Client: The target is a dual specificity protein phosphatase family protein from Actinomycetota: MRLWTVRVGAGAVSVVSRPLGDELLVSELTEIREAGVDVLVSLLERTELPLAGLVDEELAAPFVGLAFHHLPTADQTPPDCAEPTLTLVSELAGRVLAGAHVAAHCHAGHGRSPALAAAVLVMTGLSAQEAMEALSHARGRTGPHRRAQREWVRWIAEAHQQRSSPS

The starting binder is a nanobody, numbered sequentially along its chain: EVQLQASGGGLVQPGGSLRLSCAASGIVSSIIIMSWYRQAPGKQREVVATITRRGLTGYQDSVEGRFTISRDMAKNTVYLQMNSLKPEDTAVYFCNAFARGSIMKSYWGQGTQVTVSS

Predicted structure:
């Protein structure tokens, strides 16, 4: 298991390597929890789950003390722009603001999960550029991999600005 | 540089209320997150409530529904309204600002004592 972490305020946001599945699933999720992760987000499409051995991931995670969210996202694409997705990213940021450690995984960790992790950091107050740079530094590689994923992070930053009005 | 001045602590009976204030000065435009932490004797300092510049909040489970963090942008001040206080809330409360600079950095105010006792 590999975990690439950006600390922000009282909490943290990470990209985590995809858990090994099937008979190793519970031990892999336990390792993630013991590393201090409170919330795990999977970006895998439902069609990816059987081959990865992760069909049971959502049901298994609470048994090891992980809150779990599933945001199916096609490989090489960003998450969607719908209101439920904005709400989820905002709720994850709220958990981070309360001191939680949120981690996201996809298949390879180069695109989808860095995009979600960056979006959560943006909601805590970083700019899109700051969030992506912090994650790239922690991971030792640039990301999110695709231009559309990086543009989605910038869109999250703009959408958050328009919904949030300090007064 | 950011400086934080916390106030509003005191002695209160169980079920009572207090309002803490944290005034920020210095390079306040650099602040992205403001938080209240608390530390009871012999325990580690823990985050209680947090608010961002855009108004997103986060609360520790034990205080959610009882405490409210808010801000006055014109005064660069963050408040913690503490209702339905319990003896378990007894601690020194600290204000914290997480700010951008050459590196991201936390700034701390001095503590203010909150004591909940019958």
């Amino acid at each position: 298991m590999r975990l690439w972490t950006v600390r922000v305020g009282a909490g943290a946001v990470s990209v985590v390597s995809r858990p090994l599945g099937d008979e190793l699933l519970v031990s892999e999720l336990t390792e993630i929890r013991e590393a201090g992760v409170d919330v795990l987000v999977s970006l895998l499409e439902r069609t990816e789950l059987p081959l990865a051995g992760l069909v049971d991931e959502e049901l298994a995670a609470p048994f090891v003390g992980l809150a779990f969210h599933h945001l199916p996202t096609a490989d090489q694409t960003p998450p969607d722009c719908a209101e439920p997705t904005l709400t989820l990213v905002s709720e994850l940021a709220g958990r981070v603001l309360a001191g939680a450690h949120v981690a996201a995984h996809c298949h390879a960790g180069h695109g989808r999960s860095p995009a979600l992790a960056a979006a959560v950091l943006v909601m805590t107050g970083l700019s899109a550029q700051e969030a992506m740079e912090a994650l790239s530094h922690a991971r030792g590689r640039t990301g999110p991999h695709r231009r559309a994923q990086r543009e989605w992070v910038r869109w999250i930053a703009e959408a958050h600005q328009q919904r949030s009005s300090p007064s | 540089e950011v400086q934080l001045q916390a106030s509003g602590g005191g002695l209160v009976q169980p079920g009572g209320s207090l309002r803490l204030s944290c005034a920020a000065s210095g390079i306040v435009s650099s602040i992205i997150i403001m938080s209240w932490y608390r530390q009871a004797p012999g325990k580690q300092r823990e985050v209680v409530a947090t608010i961002t510049r855009r108004g997103l909040t986060g609360y520790q489970d034990s205080v959610e529904g009882r405490f409210t963090i808010s801000r006055d942008m014109a005064k660069n001040t963050v408040y913690l309204q503490m209702n339905s206080l319990k003896p378990e809330d007894t601690a020194v409360y600290f204000c914290n600002a997480f700010a951008r600079g050459s590196i991201m950095k936390s700034y701390w105010g001095q503590g203010t004592q909150v004591t909940v006792s019958s």

Consultant: Every structure here, and every gain, loss or lack of change, is estimated by computation rather than measured.

Client: The first step is R100Y, in CDR3. What does it do?

Consultant: The binder's Arg100 forms a salt bridge with target Glu130 and a hydrogen bond to the backbone of Gly125. Predicted binding is greatly reduced, and the variant has no reliable placement on the target. Tyrosine cannot supply the positive charge that pairs with Glu130, which probably explains the loss.

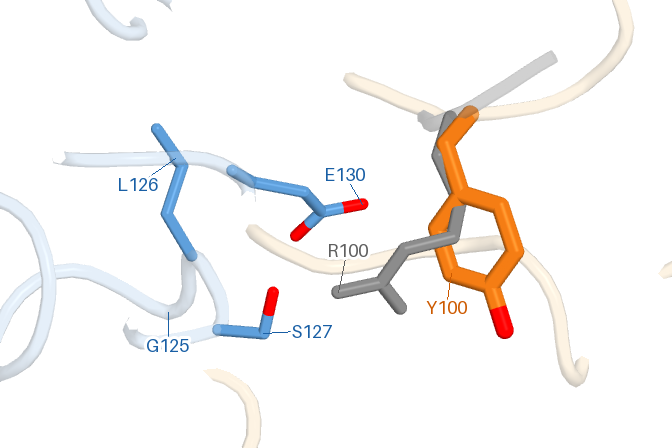
R100Y laid onto the earlier pose near target Gly125 and Glu130, with the old side chain gray, the new one orange and target residues blue. In every panel, a dashed line is a polar contact in that particular model; the discussion ignores those that don't recur across predictions.

Client: What about R54D/S106D?

Consultant: In CDR2, Arg54 lies against the target's His160, Gln161 and Ser164, while Ser106 in CDR3 has no consistent contact. The pair makes a better predicted binder and becomes the current lead. Asp54 touches and hydrogen-bonds to His160, Asp106 stays off the target, and binder Leu56 loses target Met123. The new bond may help, but the two edits cannot be separated.

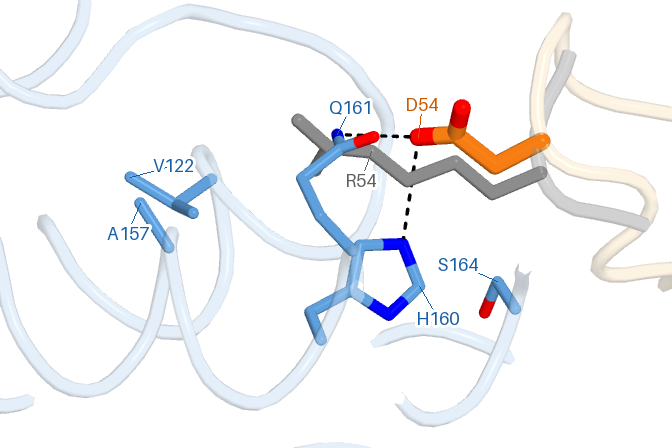
R54D beside target His160, Gln161 and Ser164.

Client: And L56I, also in CDR2?

Consultant: In the current lead, Leu56 rests on target Leu97. With isoleucine, predicted binding is reduced, so leucine stays. Ile56 keeps Leu97 and adds His160, so an extra contact is no guarantee of improvement. Branching closer to the backbone may fit this spot less comfortably.

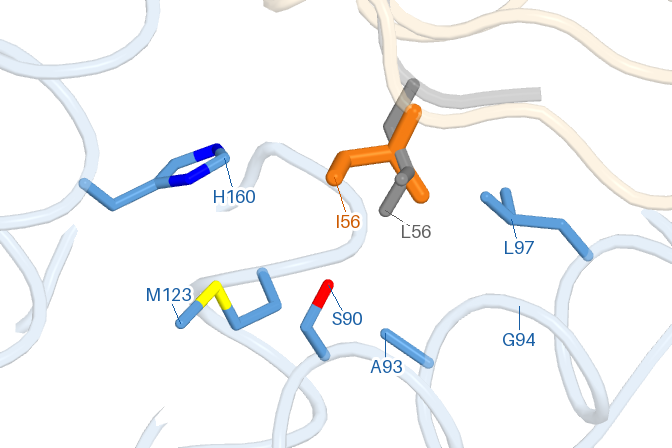
L56I among target Ala93, Leu97, Met123 and His160.

Client: How does D54L/F98Y fare?

Consultant: Asp54 has its hydrogen bond to target His160, and Phe98 in CDR3 covers target Val8 and Gly9. Predicted binding is improved, and both edits join the current lead. Leu54 meets His160, Gln161 and Ser164, and its backbone hydrogen-bonds to Ser164. Tyr98 keeps the contacts phenylalanine had. Elsewhere, binder Leu56 gains Ala93 and Met123, while binder Ile32 eases away from Gly125. A snugger fit of CDR2 against the target's helices is plausible, though neither edit alone can take the credit.

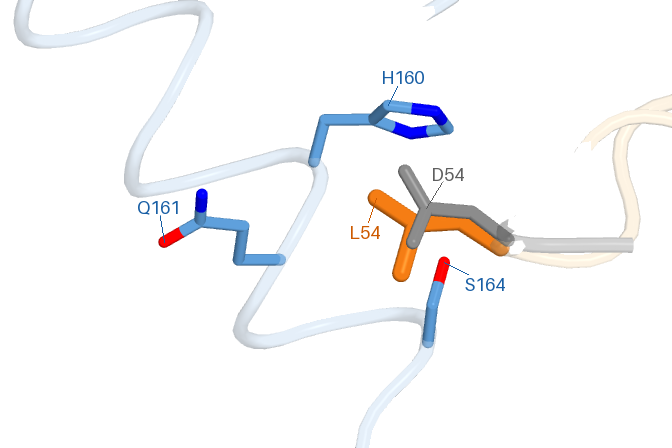
D54L beside target His160, Gln161 and Ser164.

Client: What happens with I32V, in CDR1?

Consultant: Ile32 now only grazes the target's Gly125 and Leu126. The valine variant is a poorer predicted binder and is dropped. Val32 actually sits against Gly125, so the contacts do not explain the decline.

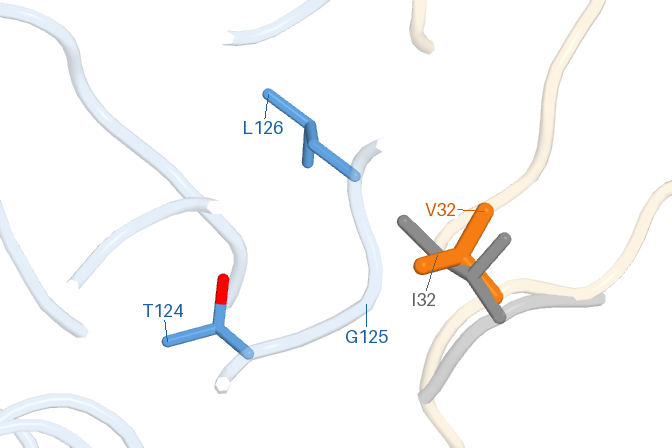
I32V near target Thr124, Gly125 and Leu126.

Client: What comes of I33Q/G58L?

Consultant: Ile33 in CDR1 contacts target Leu97 and Thr124, and Gly58 in CDR2 just brushes target Gly94, Leu97 and Ala98. Predicted binding is sharply reduced, leaving no dependable model of the complex. Glutamine brings a polar amide to a largely nonpolar patch, and leucine adds bulk where there was no side chain. Either could be responsible.

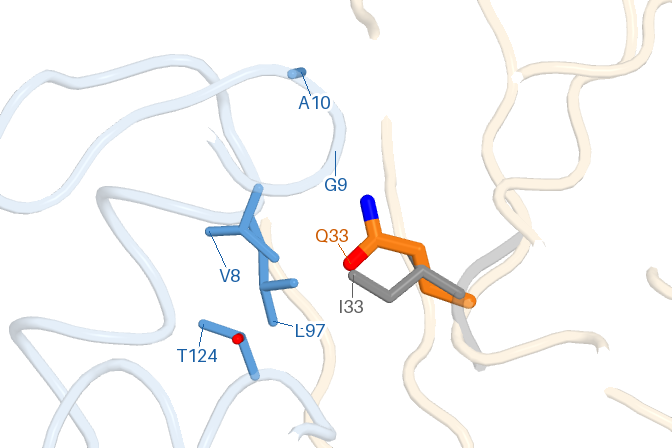
I33Q laid onto the earlier pose, near target Val8, Leu97 and Thr124.

Client: And I32S/T50V?

Consultant: Ile32 is at the fringe, by target Gly125 and Leu126. Thr50 in CDR2 leans on target Leu97 and hydrogen-bonds to its backbone. This is a much poorer predicted binder, and how it would sit is uncertain. Valine has roughly threonine's shape but lacks its hydroxyl, so losing that bond is a likely cost. Serine also removes nonpolar bulk at position 32, which may contribute.

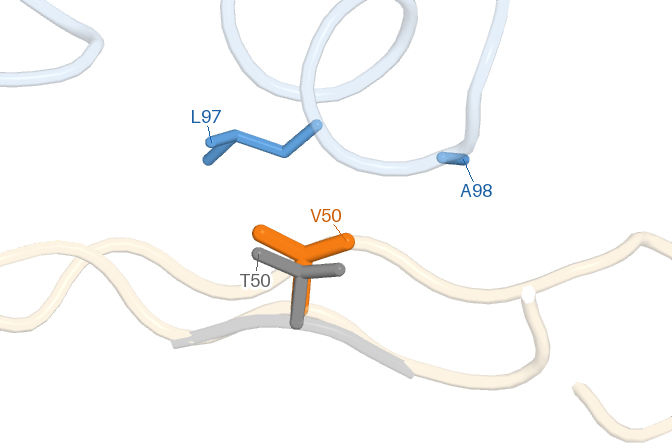
T50V laid onto the earlier pose, beside target Leu97 and Ala98.

Client: What does L56V/Y98R do?

Consultant: Leu56 nestles among the target's Ala93, Leu97 and Met123, and Tyr98 lies over its Val8 and Gly9. Predicted binding is heavily reduced, with no trustworthy arrangement of the two proteins. Valine branches early, as isoleucine does, and has less reach. Arginine puts a charge where a ring covered nonpolar surface. Both could hurt.

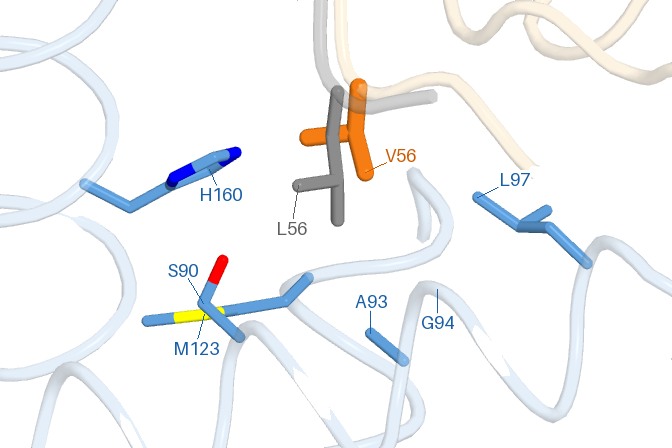
L56V among target Ala93, Leu97 and Met123.

Client: What about I33F?

Consultant: Ile33 touches target Leu97 and Thr124. Phenylalanine gives a better predicted binder, which takes over as the current lead. Phe33 keeps both contacts and extends to Val8 and Gly9, while binder Ile32 settles back against Gly125. The larger ring seems to fill space that isoleucine left open, bridging the target's strand and helices. As the only edit in this step, it earns the credit.

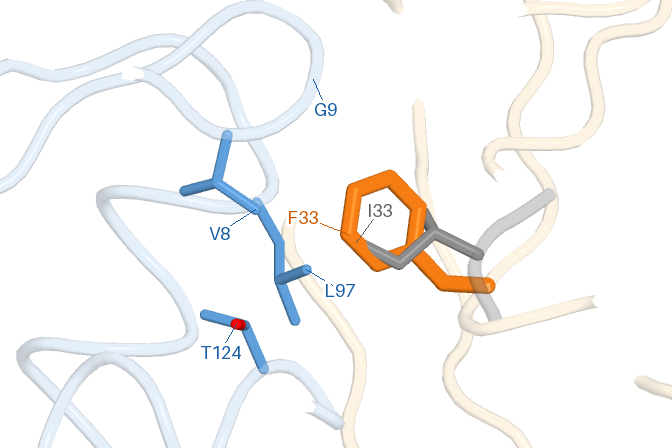
I33F among target Val8, Gly9, Leu97 and Thr124.

Client: How about T52N/Y98L?

Consultant: Thr52 in CDR2 sits against target Leu97 and Thr124, and Tyr98 spans target Val8 and Gly9. Here predicted binding is reduced, and neither edit is kept. Asn52 trades its packing for hydrogen bonds to the backbone of Met123 and Thr124, and Leu98 holds only Val8. Binder Leu54 also loses its backbone bond to Ser164, and binder Leu56 loses Met123. The new polar contacts apparently fail to repay these losses.

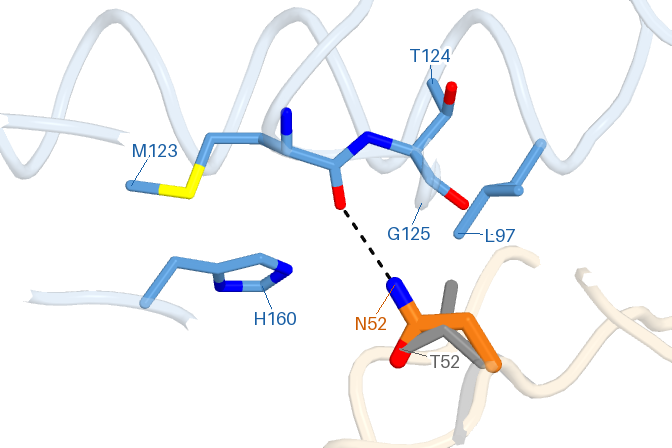
T52N near target Leu97, Met123 and Thr124.

Client: What does G58Q bring?

Consultant: Gly58 makes only glancing contact with target Gly94, Leu97 and Ala98. The result is a far poorer predicted binder whose position on the target is unreliable. This edit stands alone, so position 58 itself is sensitive. There may be no room for a large side chain, or the binder's backbone may need glycine's flexibility. Either would also fit the earlier result with leucine.

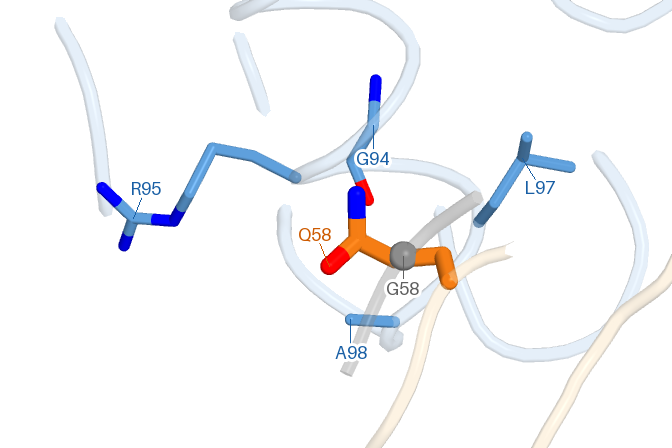
G58Q facing target Gly94, Leu97 and Ala98.

Client: And I32L/L54K?

Consultant: Ile32 touches target Gly125. Leu54 lies along target His160, Gln161 and Ser164, with its backbone bond to Ser164. Predicted binding is reduced by a wide margin, and no convincing complex emerges. Lysine may fit less well than leucine, but the starting design accommodated arginine there, so charge alone is a weak explanation. The reshaped side chain at position 32 could matter as much.

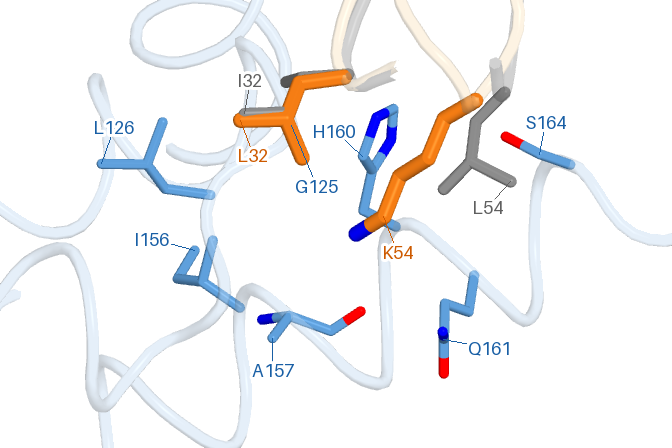
L54K and I32L laid onto the earlier pose, near target Gly125, Leu126, His160, Gln161 and Ser164.

Client: What happens with F33Y/L54I?

Consultant: Phe33 reaches target Val8, Gly9, Leu97 and Thr124, while Leu54 covers target His160, Gln161 and Ser164. The variant is a much poorer predicted binder. Tyr33 keeps Val8 and Leu97 and hydrogen-bonds to the backbone of Gly9, but loses Thr124. Ile54 gives up Gln161 and the bond to Ser164. Binder Tyr98 also comes off Val8 and Gly9, and binder Leu56 off Ala93. The added hydroxyl, the shifted branch or both may unsettle the fit across the interface.

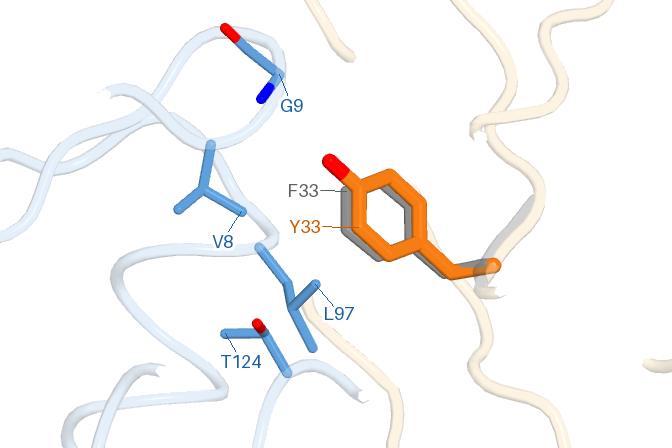
F33Y among target Val8, Gly9, Leu97 and Thr124.

Client: How does L56M/Y59F turn out?

Consultant: Leu56 contacts target Ala93, Leu97 and Met123, and Tyr59 in CDR2 only skims target Ala98. Predicted binding is essentially unchanged, so the current lead stands. Met56 keeps Leu97 and Met123 and exchanges Ala93 for Ser90 and His160, while Phe59 remains marginal. Flexible, nonpolar methionine seems able to do leucine's job in a way that the early-branching side chains may not.

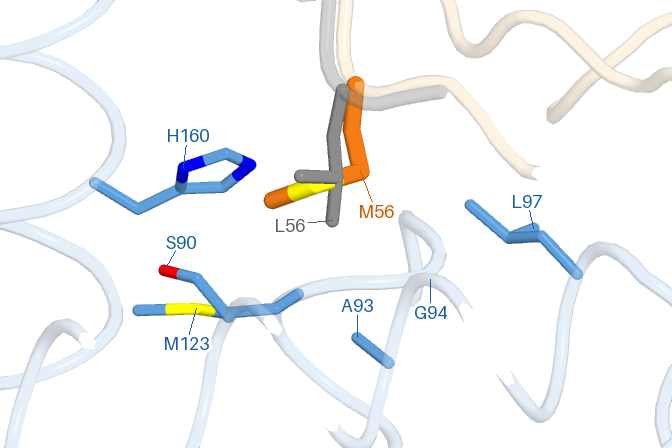
L56M among target Ser90, Ala93, Leu97, Met123 and His160.

Client: What about L54I/G58R?

Consultant: Leu54 rests on target His160, Gln161 and Ser164, and Gly58 sits just off target Gly94, Leu97 and Ala98. Predicted binding is strongly reduced, and the binder cannot be placed with any certainty. Given the glutamine result, a large residue at position 58 could be enough to cause this. Isoleucine at 54 has now featured in two large losses, but never by itself.

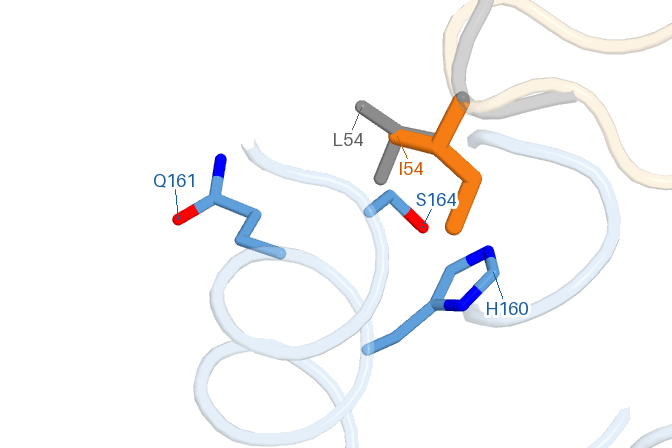
L54I laid onto the earlier pose, beside target His160, Gln161 and Ser164.

Client: And Y59I?

Consultant: Tyr59 has only its faint contact with target Ala98. Predicted binding stays about the same, and the edit is not carried forward. Ile59 is just as peripheral. With tyrosine, phenylalanine and isoleucine all tolerated, this side chain probably contributes little to the interface.

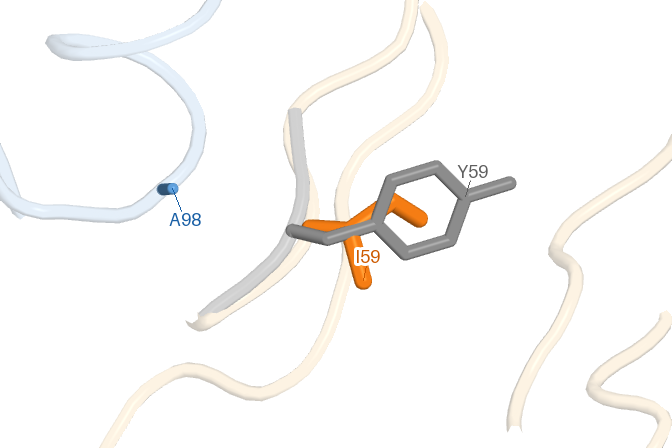
Y59I near target Ala98.

Client: Which design comes out best overall?

Consultant: The lead established by I33F. It carries I33F/R54L/F98Y/S106D relative to the start and is a far better predicted binder, with a confidently modelled interface. Its sequence is: EVQLQASGGGLVQPGGSLRLSCAASGIVSSIIFMSWYRQAPGKQREVVATITRLGLTGYQDSVEGRFTISRDMAKNTVYLQMNSLKPEDTAVYFCNAYARGSIMKDYWGQGTQVTVSS

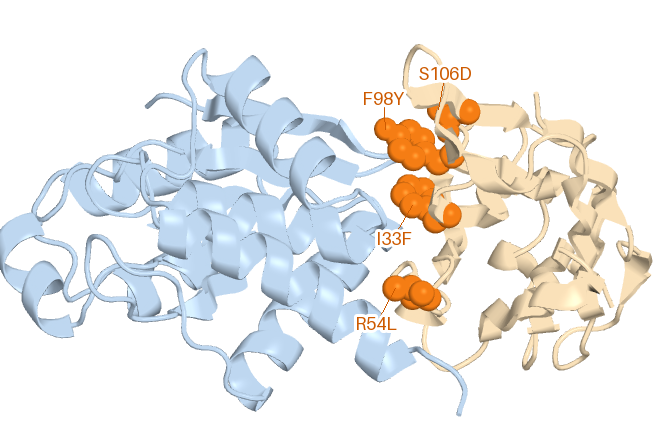
The whole final complex, with the target pale blue, the binder pale orange and side chains that differ from the start as orange spheres.

Client: So what does this target want from a binder?

Consultant: The predictions favor close nonpolar packing around target Leu97, held by a few polar contacts. On the binder, that means phenylalanine at 33, linking target Val8 and Gly9 to Leu97 and Thr124, and leucine or perhaps methionine at 56, against Leu97 and Met123. They also favor Arg100, paired with target Glu130 and bonded to the backbone of Gly125, along with glycine at 58 and isoleucine at 32.

The evidence is less direct, coming from combined edits, for the binder's Leu54 along target His160, Gln161 and Ser164, its Thr50 and Thr52 on Leu97, and an aromatic ring at 98 over Val8 and Gly9. Framework residues Tyr37 and Val47 both touch target Ala10 but were never varied. Binder position 59 looks permissive, and Asp106 has no demonstrated role of its own.

The predictions argue against removing the charge at 100, putting a large side chain at 58, using early-branching residues at 56, and trading snug packing for extra hydrogen bonds.